# Side-chain preferences of a minibinder against an Acinetobacter lysozyme domain protein

The target, an Acinetobacter lysozyme domain protein or possibly one domain of it, had the sequence: MASAQKYMQLLNNPNARRMLDLIASAEGVKHGYNTLFGNQRFDDLSGHPNIRKAFTQTDGKKNYTTAAGRYQFLNDTWNGLSRQYGLRDFSPQSQDIGAIALLDQIGALPYVLKGDFGTAIKKSGGTWASLPSSNYAQNKRSWDFINKQLGNKVSTFEPEFVDLKKVGISSNFQPKMVDLASVGIGAKSDFQPEFVDLKSVGIGV

The starting 73-residue minibinder had the sequence: DLIRKEVQGFTEKQAKILQKIVQKIANKLAQKYGIILYVEGDKVILEYLEGDKPAEKVVNQFVEFFKEFKKSQ

Backbone model:
């Protein structure tokens, strides 16, 4: 069983949040984590509801879906994530972890985290039918819709210095690596003299 | 196409300190380089896109940092 720790720490990552909000918006969910396909509501978040809903595809064919939750998980997809990552309910946290894990499985996650939402969305079209990169016979959003959702103010990366002593590392710890400043480790006064300006690399917030 | 590197064999005390470090820097590493840094059991793990040389350089520096931390703590 793979660890959910990888994804739990990303729950409040700004770019992960942006991507999750974008997916929810593209999928048109109206009841958040309690959304059933067709924007009906279900209340029990102890598990994926696994309720089949009929719909007519854009090519006129009849089909069924079990899509539920903020990111419209199919029941089979959710069962796989639940087994693989130990997600024992359908809580808001479990749904967010599941969506981040899906982004990782399709190779989109590093691009999400860097803010390259164009590439992330291109990789996600096989997972979420409402994204403009989708080839499903379902209605999908335009790239203009995506750009409007991403046109919110860009969070600037504000550097903050990481003080190793504050995180509980012994003052006797004196790493020999000379370039830690570029990634925000150490205090200027406690660091090797050659690496005194960690603020310039934007790590430490 | 993620490349995974890890440092393992941390004590429980060391792992608690590592979790504090991860909490403060993981999101910034992810935002700046697309690096995924996390603690799992007695391991610290770093993942980065294959071929991303800036991320690889940073990952290698952190691998050495965590190895030195393990020796000194």
């Amino acid at each position: 069983m793979a660890s959910a720790q990888k994804y739990m720490q990303l729950l409040n990552n700004p770019n992960a949040r942006r991507m999750l909000d974008l997916i929810a918006s593209a999928e048109g969910v109206k009841h958040g984590y309690n959304t059933l396909f067709g924007n009906q509501r279900f209340d029990d978040l102890s598990g994926h509801p696994n309720i089949r809903k009929a719909f007519t595809q854009t090519d006129g064919k009849k089909n069924y879906t079990t899509a539920a939750g903020r990111y419209q998980f199919l029941n089979d997809t959710w069962n796989g994530l639940s087994r693989q990552y130990g997600l024992r309910d359908f809580s808001p946290q479990s749904q967010d972890i599941g969506a981040i894990a899906l982004l990782d499985q399709i190779g989109a996650l590093p691009y999400v985290l860097k803010g390259d939402f164009g590439t992330a969305i291109k990789k996600s079209g096989g997972t979420w039918a409402s994204l403009p990169s989708s080839n499903y016979a379902q209605n999908k959003r335009s790239w203009d819709f995506i750009n409007k959702q991403l046109g919110n103010k860009v969070s600037t990366f504000e550097p903050e210095f990481v003080d190793l002593k504050k995180v509980g590392i012994s003052s006797n710890f004196q790493p020999k690596m000379v370039d830690l400043a570029s990634v925000g480790i150490g205090a200027k006064s406690d660091f090797q003299p050659e690496f005194v300006d960690l603020k310039s690399v934007g790590i430490g917030v | 196409d993620l490349i995974r590197k890890e440092v393992q064999g941390f004590t429980e005390k060391q792992a608690k300190i590592l979790q504090k470090i991860v909490q403060k820097i993981a999101n910034k590493l992810a935002q700046k380089y697309g690096i995924i840094l996390y603690v799992e059991g007695d391991k610290v793990i770093l993942e980065y896109l294959e071929g991303d040389k800036p991320a690889e350089k940073v990952v290698n520096q952190f691998v050495e940092f965590f190895k030195e931390f393990k020796k000194s703590q």

The site had two regions. Target helices carrying K6, Q9 and L109 to K114 met the binder's strands and part of helix 1. A largely hydrophobic, loop-rich stretch from target F157 to I185 met both binder helices.

All structures and binding effects described here, however plausible, were computed rather than measured. Each design was made from and compared with the reference, the best design up to that point. Throughout, mutated positions belong to the binder and their contact partners to the target.

## A26R, Q31M and E40D

In helix 1, A26 grazed target Q9 and Q31 lay against F157; in strand 2, E40 touched S3. Together, the mutations were predicted to improve binding, and this design became the reference.

R26 hydrogen-bonded to the side chain and backbone of target Q9, M31 reached P14 as well as F157, and D40 rested on Q5. A backbone hydrogen bond to Q9 passed from binder L37 to V39. Better polar anchoring and added nonpolar contact may both have helped.

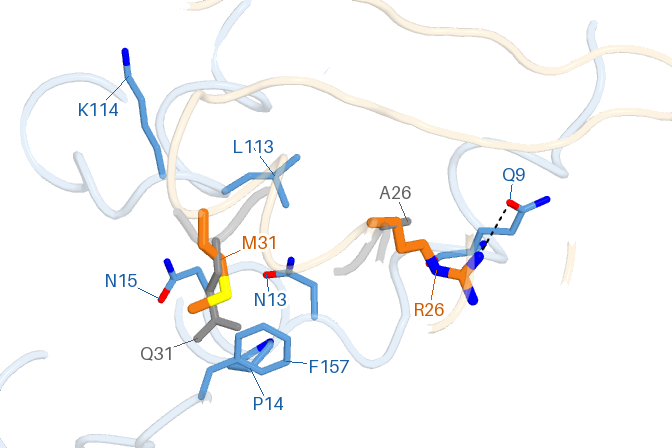
Q31M and A26R near target Q9, P14 and F157, with old side chains gray, new ones orange and target residues blue. Throughout, dashed lines are the polar contacts of just the one model drawn; the description keeps to bonds found in a majority of the models.

## K28M, G34W and F69V

K28 in helix 1 contacted target P159 and V183, loop residue G34 skirted P110 and K114, and F69 in helix 2 met I169 and F173. Predicted binding strength was far lower than for the reference. No reliable pose emerged, possibly because tryptophan did not suit a loop built around small, flexible glycine.

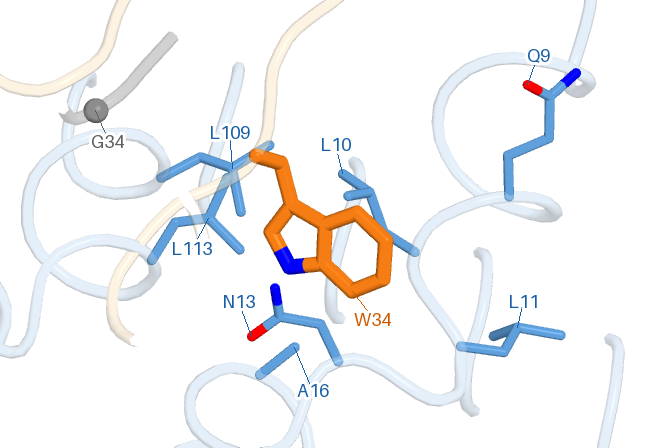
G34W overlaid on the reference pose, near target L10, L109 and L113.

## A30Y, K32A and V39N

In helix 1, A30 sat against target L113 and shared a backbone hydrogen bond with K114, while K32 brushed S182. The backbone of V39, in strand 2, bonded to Q9. The mutations greatly weakened modelled affinity. The binder's placement was uncertain, but tyrosine may have overfilled the space at L113.

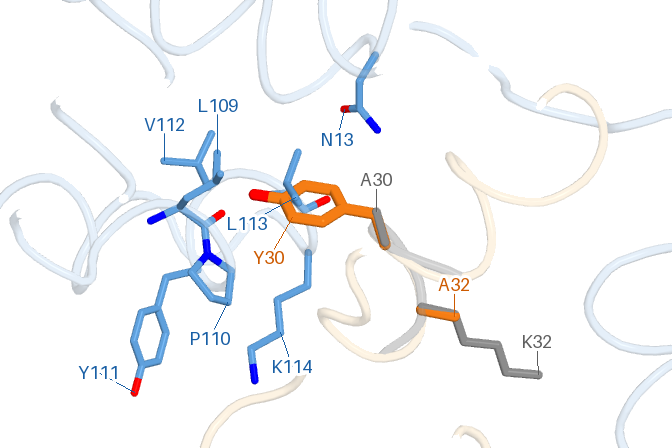
A30Y and K32A overlaid on the reference pose, near target L113 and K114.

## I25F, L49Y and F65D

I25 in helix 1 touched target I185, L49 in strand 3 covered P110 and Y111, and F65 in helix 2 nestled among F173, P175, L180 and I185. Predicted affinity was severely compromised, with no dependable pose. Burying aspartate's charge among hydrophobic residues was a likely cost, although the two larger rings could also have interfered.

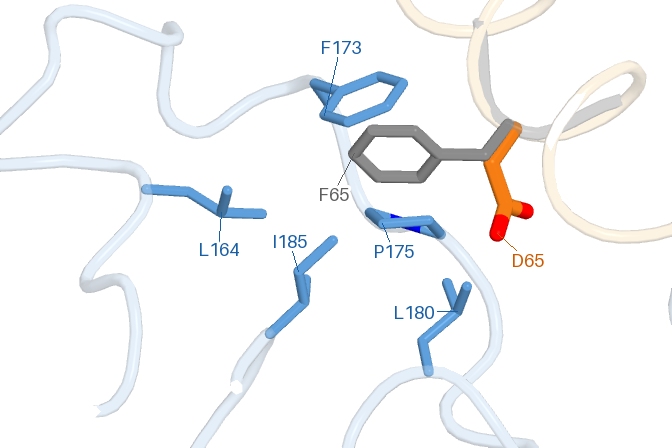
F65D overlaid on the reference pose, among target F173, L180 and I185.

## N27I, G34Q and L37H

N27 in helix 1 hydrogen-bonded to target N13 and touched F157. G34 lay at the edge of P110 and K114, and L37 in strand 2 scarcely reached Q9. This combination was expected to worsen binding greatly and gave no convincing complex. Isoleucine cannot form asparagine's side-chain hydrogen bonds, which may explain part of the loss.

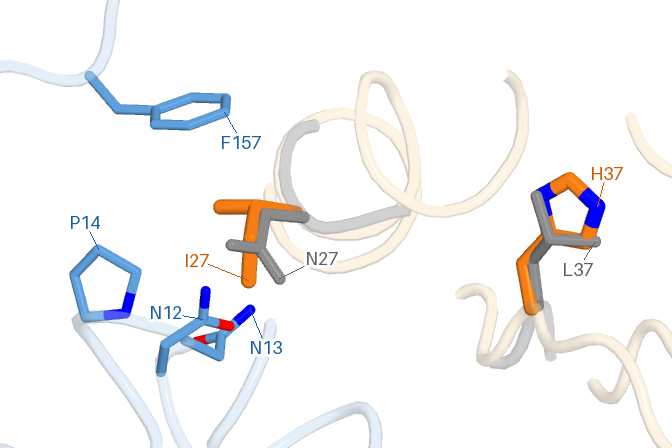
N27I and L37H overlaid on the reference pose, near target N13 and F157.

## D40Q, K57F and F62L

D40 rested on target Q5. In helix 2, K57 had no lasting partner, whereas F62 engaged L180, V183 and I185. Computed binding strength fell far below that of the reference. The pose was unresolved, but leucine perhaps filled the hydrophobic patch less completely than phenylalanine.

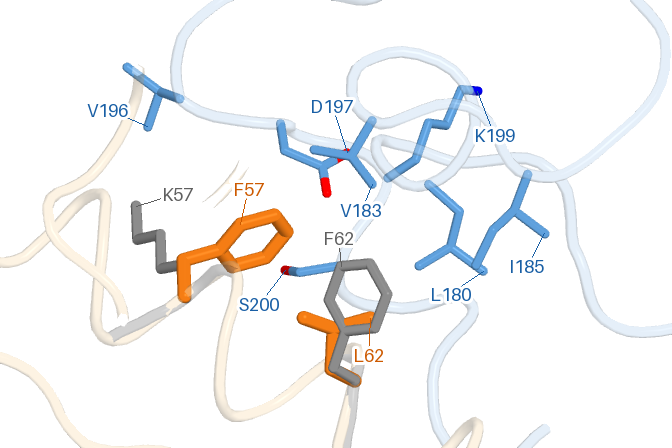
F62L and K57F overlaid on the reference pose, with target L180, V183 and I185.

## R26L, G34I and D40Y

R26 hydrogen-bonded to target Q9, G34 bordered P110 and K114, and D40 met Q5. These mutations sharply weakened predicted affinity and left no trustworthy pose. Loss of arginine's polar group, a stiffer loop and crowding near Q5 were all possible causes.

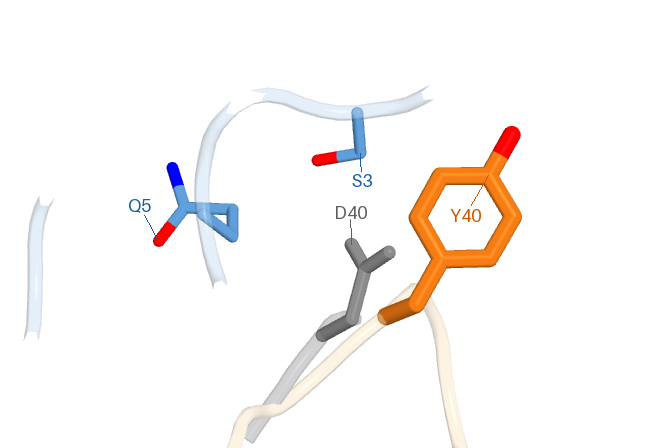
D40Y overlaid on the reference pose, beside target S3 and Q5.

## I25Y, I36F and S72D

I25 contacted target I185, I36 in strand 2 fitted among K6, L109 and L113, and S72 in helix 2 touched F173. Modelled affinity was heavily compromised, and the binder could not be placed reliably. Aromatic rings may have been too bulky for either isoleucine site.

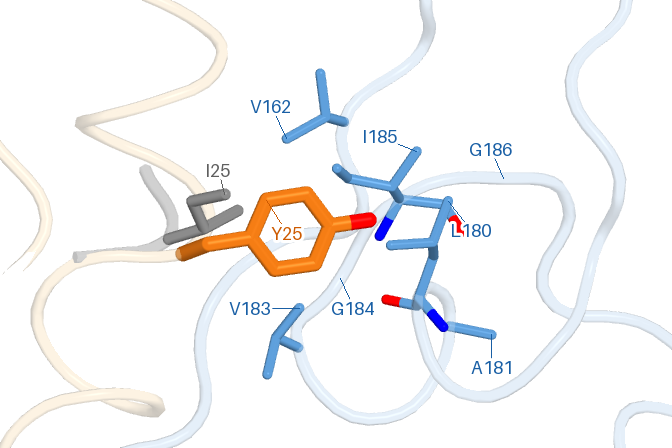
I25Y overlaid on the reference pose, near target V162 and I185.

## R26Y, N60M and F65I

R26 held target Q9, N60 in helix 2 lacked a stable contact, and F65 met F173, P175, L180 and I185. The set was predicted to make binding much worse.

The binder adopted a different pose. Y26 kept the bond to the Q9 backbone and touched L10, M60 found no steady partner, and I65 lay against P193. Losing the ring that filled the hydrophobic cluster plausibly encouraged the rearrangement.

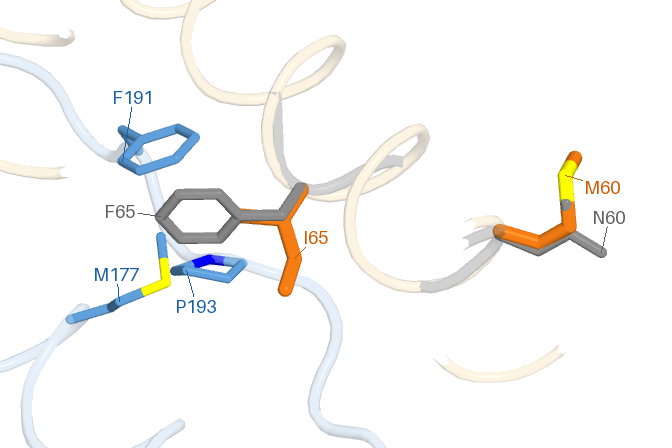
F65I and N60M near target M177, F191 and P193, with the old binder overlaid on the new pose.

## K24Y, R26Y and Y38E

K24 in helix 1 formed a salt bridge with target E160, R26 bonded to Q9, and Y38 in strand 2 leaned on K6. Binding strength in the model was far below the reference level, without a credible pose. Any attraction between the new glutamate and K6 apparently failed to offset the removal of a salt bridge and other contacts.

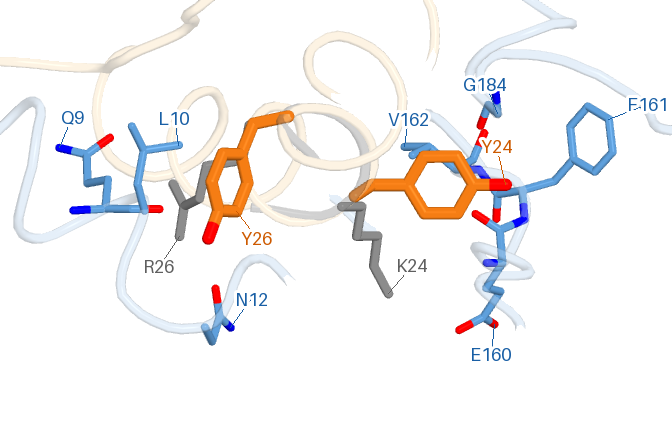
K24Y and R26Y overlaid on the reference pose, near target Q9 and E160.

## K20D, D40Y and L49W

K20 in helix 1 lay along target V167, D40 touched Q5, and L49 covered P110 and Y111. The mutations greatly reduced expected affinity. No pose was secure; aspartate lacks lysine's long aliphatic stem, and either new ring may have crowded the target helices.

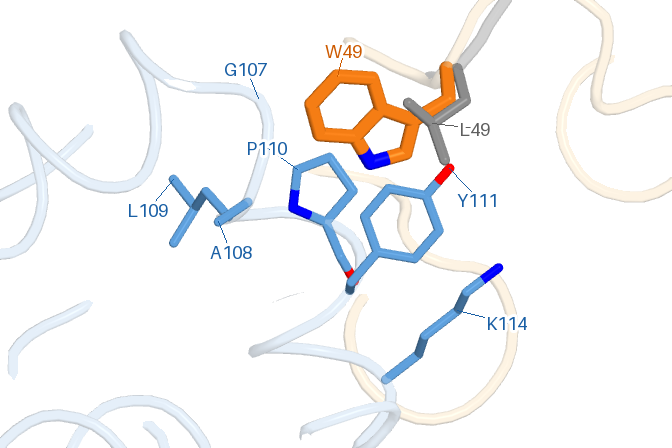
L49W overlaid on the reference pose, near target P110 and Y111.

## L37V, F62M and F65Y

L37 grazed target Q9. F62 and F65 shared L180 and I185, with F62 also reaching V183 and F65 reaching F173 and P175. Predicted affinity was compromised.

In a shifted pose, V37 still grazed Q9, M62 retained only L180, Y65 met F173 and V178, and binder D40 left Q5. Neither new helix 2 residue reached I185, suggesting that even conservative changes loosened the hydrophobic packing.

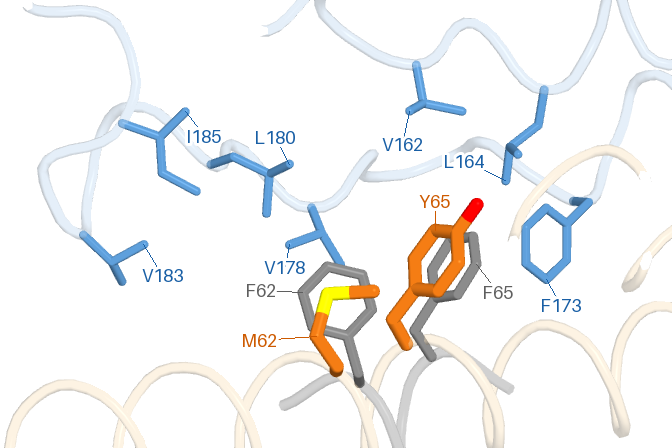
F65Y and F62M among target F173, V178, L180 and I185.

## Y38H, L49Y and V58R

Y38 contacted target K6, L49 contacted P110 and Y111, and V58 in helix 2 had no persistent partner. Together, the mutations were computed to worsen binding greatly, leaving the pose undetermined. An aromatic residue at position 49 again accompanied a loss, hinting at limited room, though the new charge at 58 could also have mattered.

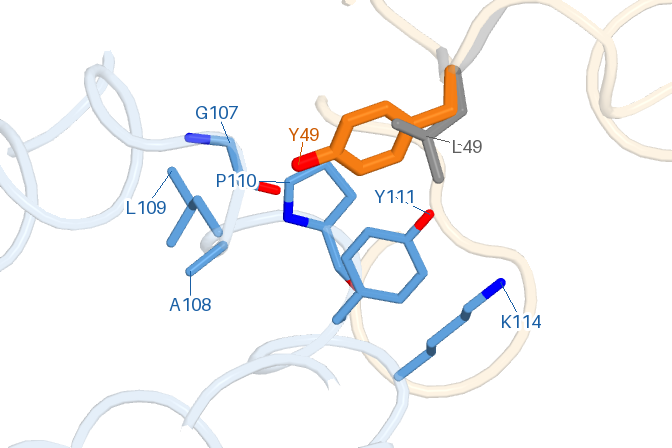
L49Y overlaid on the reference pose, near target P110, Y111 and K114.

## L2M, K28E and P54E

L2 in strand 1 touched target P110, K28 met P159 and V183, and P54 in helix 2 made no steady contact. Predicted binding strength was far higher than for the reference, which this design replaced.

M2 stayed on P110 and E54 remained unpartnered. E28 lay against P159, G184 and I185 and hydrogen-bonded to the G186 backbone. Binder L29 gained contact with I185, Y33 bonded to the V183 backbone, and E68 reached P175. Unlike lysine, glutamate can accept a hydrogen bond from a backbone amide, which may have secured the target loop, although no design isolated its contribution.

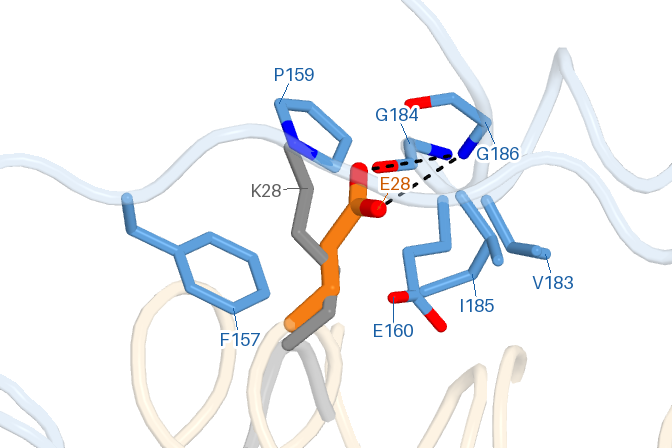
K28E beside target P159, G184, I185 and G186.

## E28M, K32I and D40Q

In the new reference, E28 bonded to the target G186 backbone amid P159, G184 and I185, K32 touched G184, and D40 bonded to S3 while contacting Q5. The mutations severely weakened computed affinity, and no reliable complex formed. Removing both hydrogen-bonding carboxylates may have loosened the two regions of the site at once.

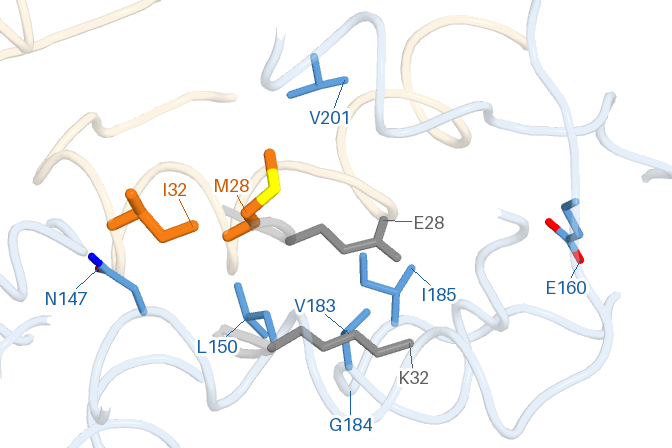
E28M and K32I with target V183, G184 and I185.

## I21A, R26N and F69N

I21 in helix 1 contacted target V162 and V167, R26 bonded to Q9, and F69 met I169 and F173. Predicted affinity was essentially unaltered, and the reference was retained.

N26 preserved the hydrogen bonds to Q9, suggesting that a shorter polar residue could serve. The pose shifted, leaving A21 faintly touching F191, and N69 brushing M177 and I203. Binder K20, K24 and I25 lost their respective contacts with V167, E160 and I185. The contacts did not explain why these losses cost so little.

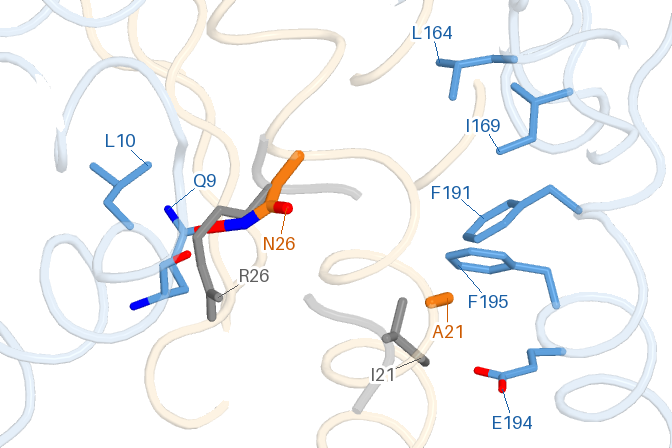
I21A and R26N with target Q9, L10 and F191.

## A30L, I36N and K43R

A30 and I36 both touched target L113, I36 also met K6 and L109, and K43 in strand 3 had no regular partner. This combination was predicted to worsen binding greatly. The pose was uncertain, but extra bulk at 30 and polarity at 36 could each have disrupted the fit around L113.

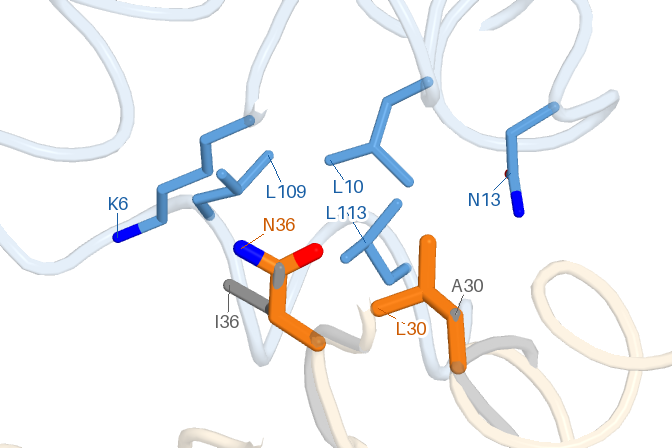
I36N and A30L overlaid on the reference pose, near target K6, L109 and L113.

## L2M, A26R, K28E, Q31M, E40D and P54E combined

The best design carried these six mutations and was predicted to bind far better than the start, with a confidently modelled interface.

Its sequence was: DMIRKEVQGFTEKQAKILQKIVQKIRNELAMKYGIILYVDGDKVILEYLEGDKEAEKVVNQFVEFFKEFKKSQ

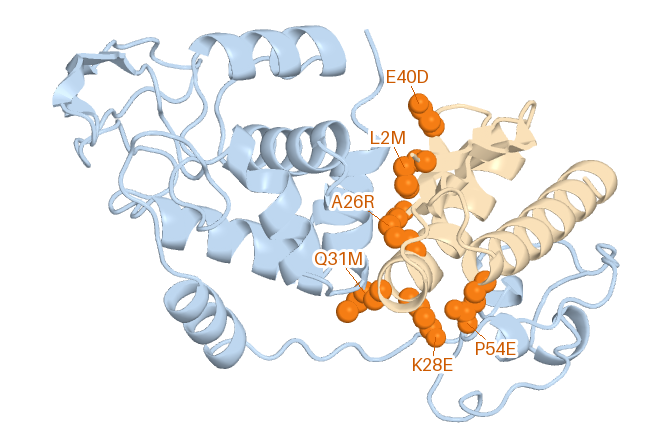
The final complex, with the target pale blue, the binder pale orange and side chains differing from the start as orange spheres.

Because mutations always came in groups, preferences at single positions remained inferences. Against the target's loop-rich stretch, the predictions favored phenylalanine at binder 62 and 65, facing L180, V183, I185 and F173, and isoleucine at 25, facing I185. Beside this hydrophobic core they favored glutamate at 28, bonded to the G186 backbone and introduced with methionine at 2 and glutamate at 54.

Around the target helices, they favored hydrogen-bonding side chains: arginine or asparagine at binder 26 for Q9, asparagine at 27 for N13, and aspartate at 40 for S3. Nonpolar contacts came from methionine at 31 on P14 and F157, alanine at 30 and isoleucine at 36 on L113, and leucine at 49 on P110 and Y111.

The predictions disfavored designs that replaced glycine 34 or either core phenylalanine, enlarged binder positions 25, 30, 36, 40 or 49, made 36 polar, or put nonpolar side chains at 26 to 28. Large hydrophobic residues at 21 and 69 appeared dispensable in at least one combination, so a contact in the model did not always mark a requirement.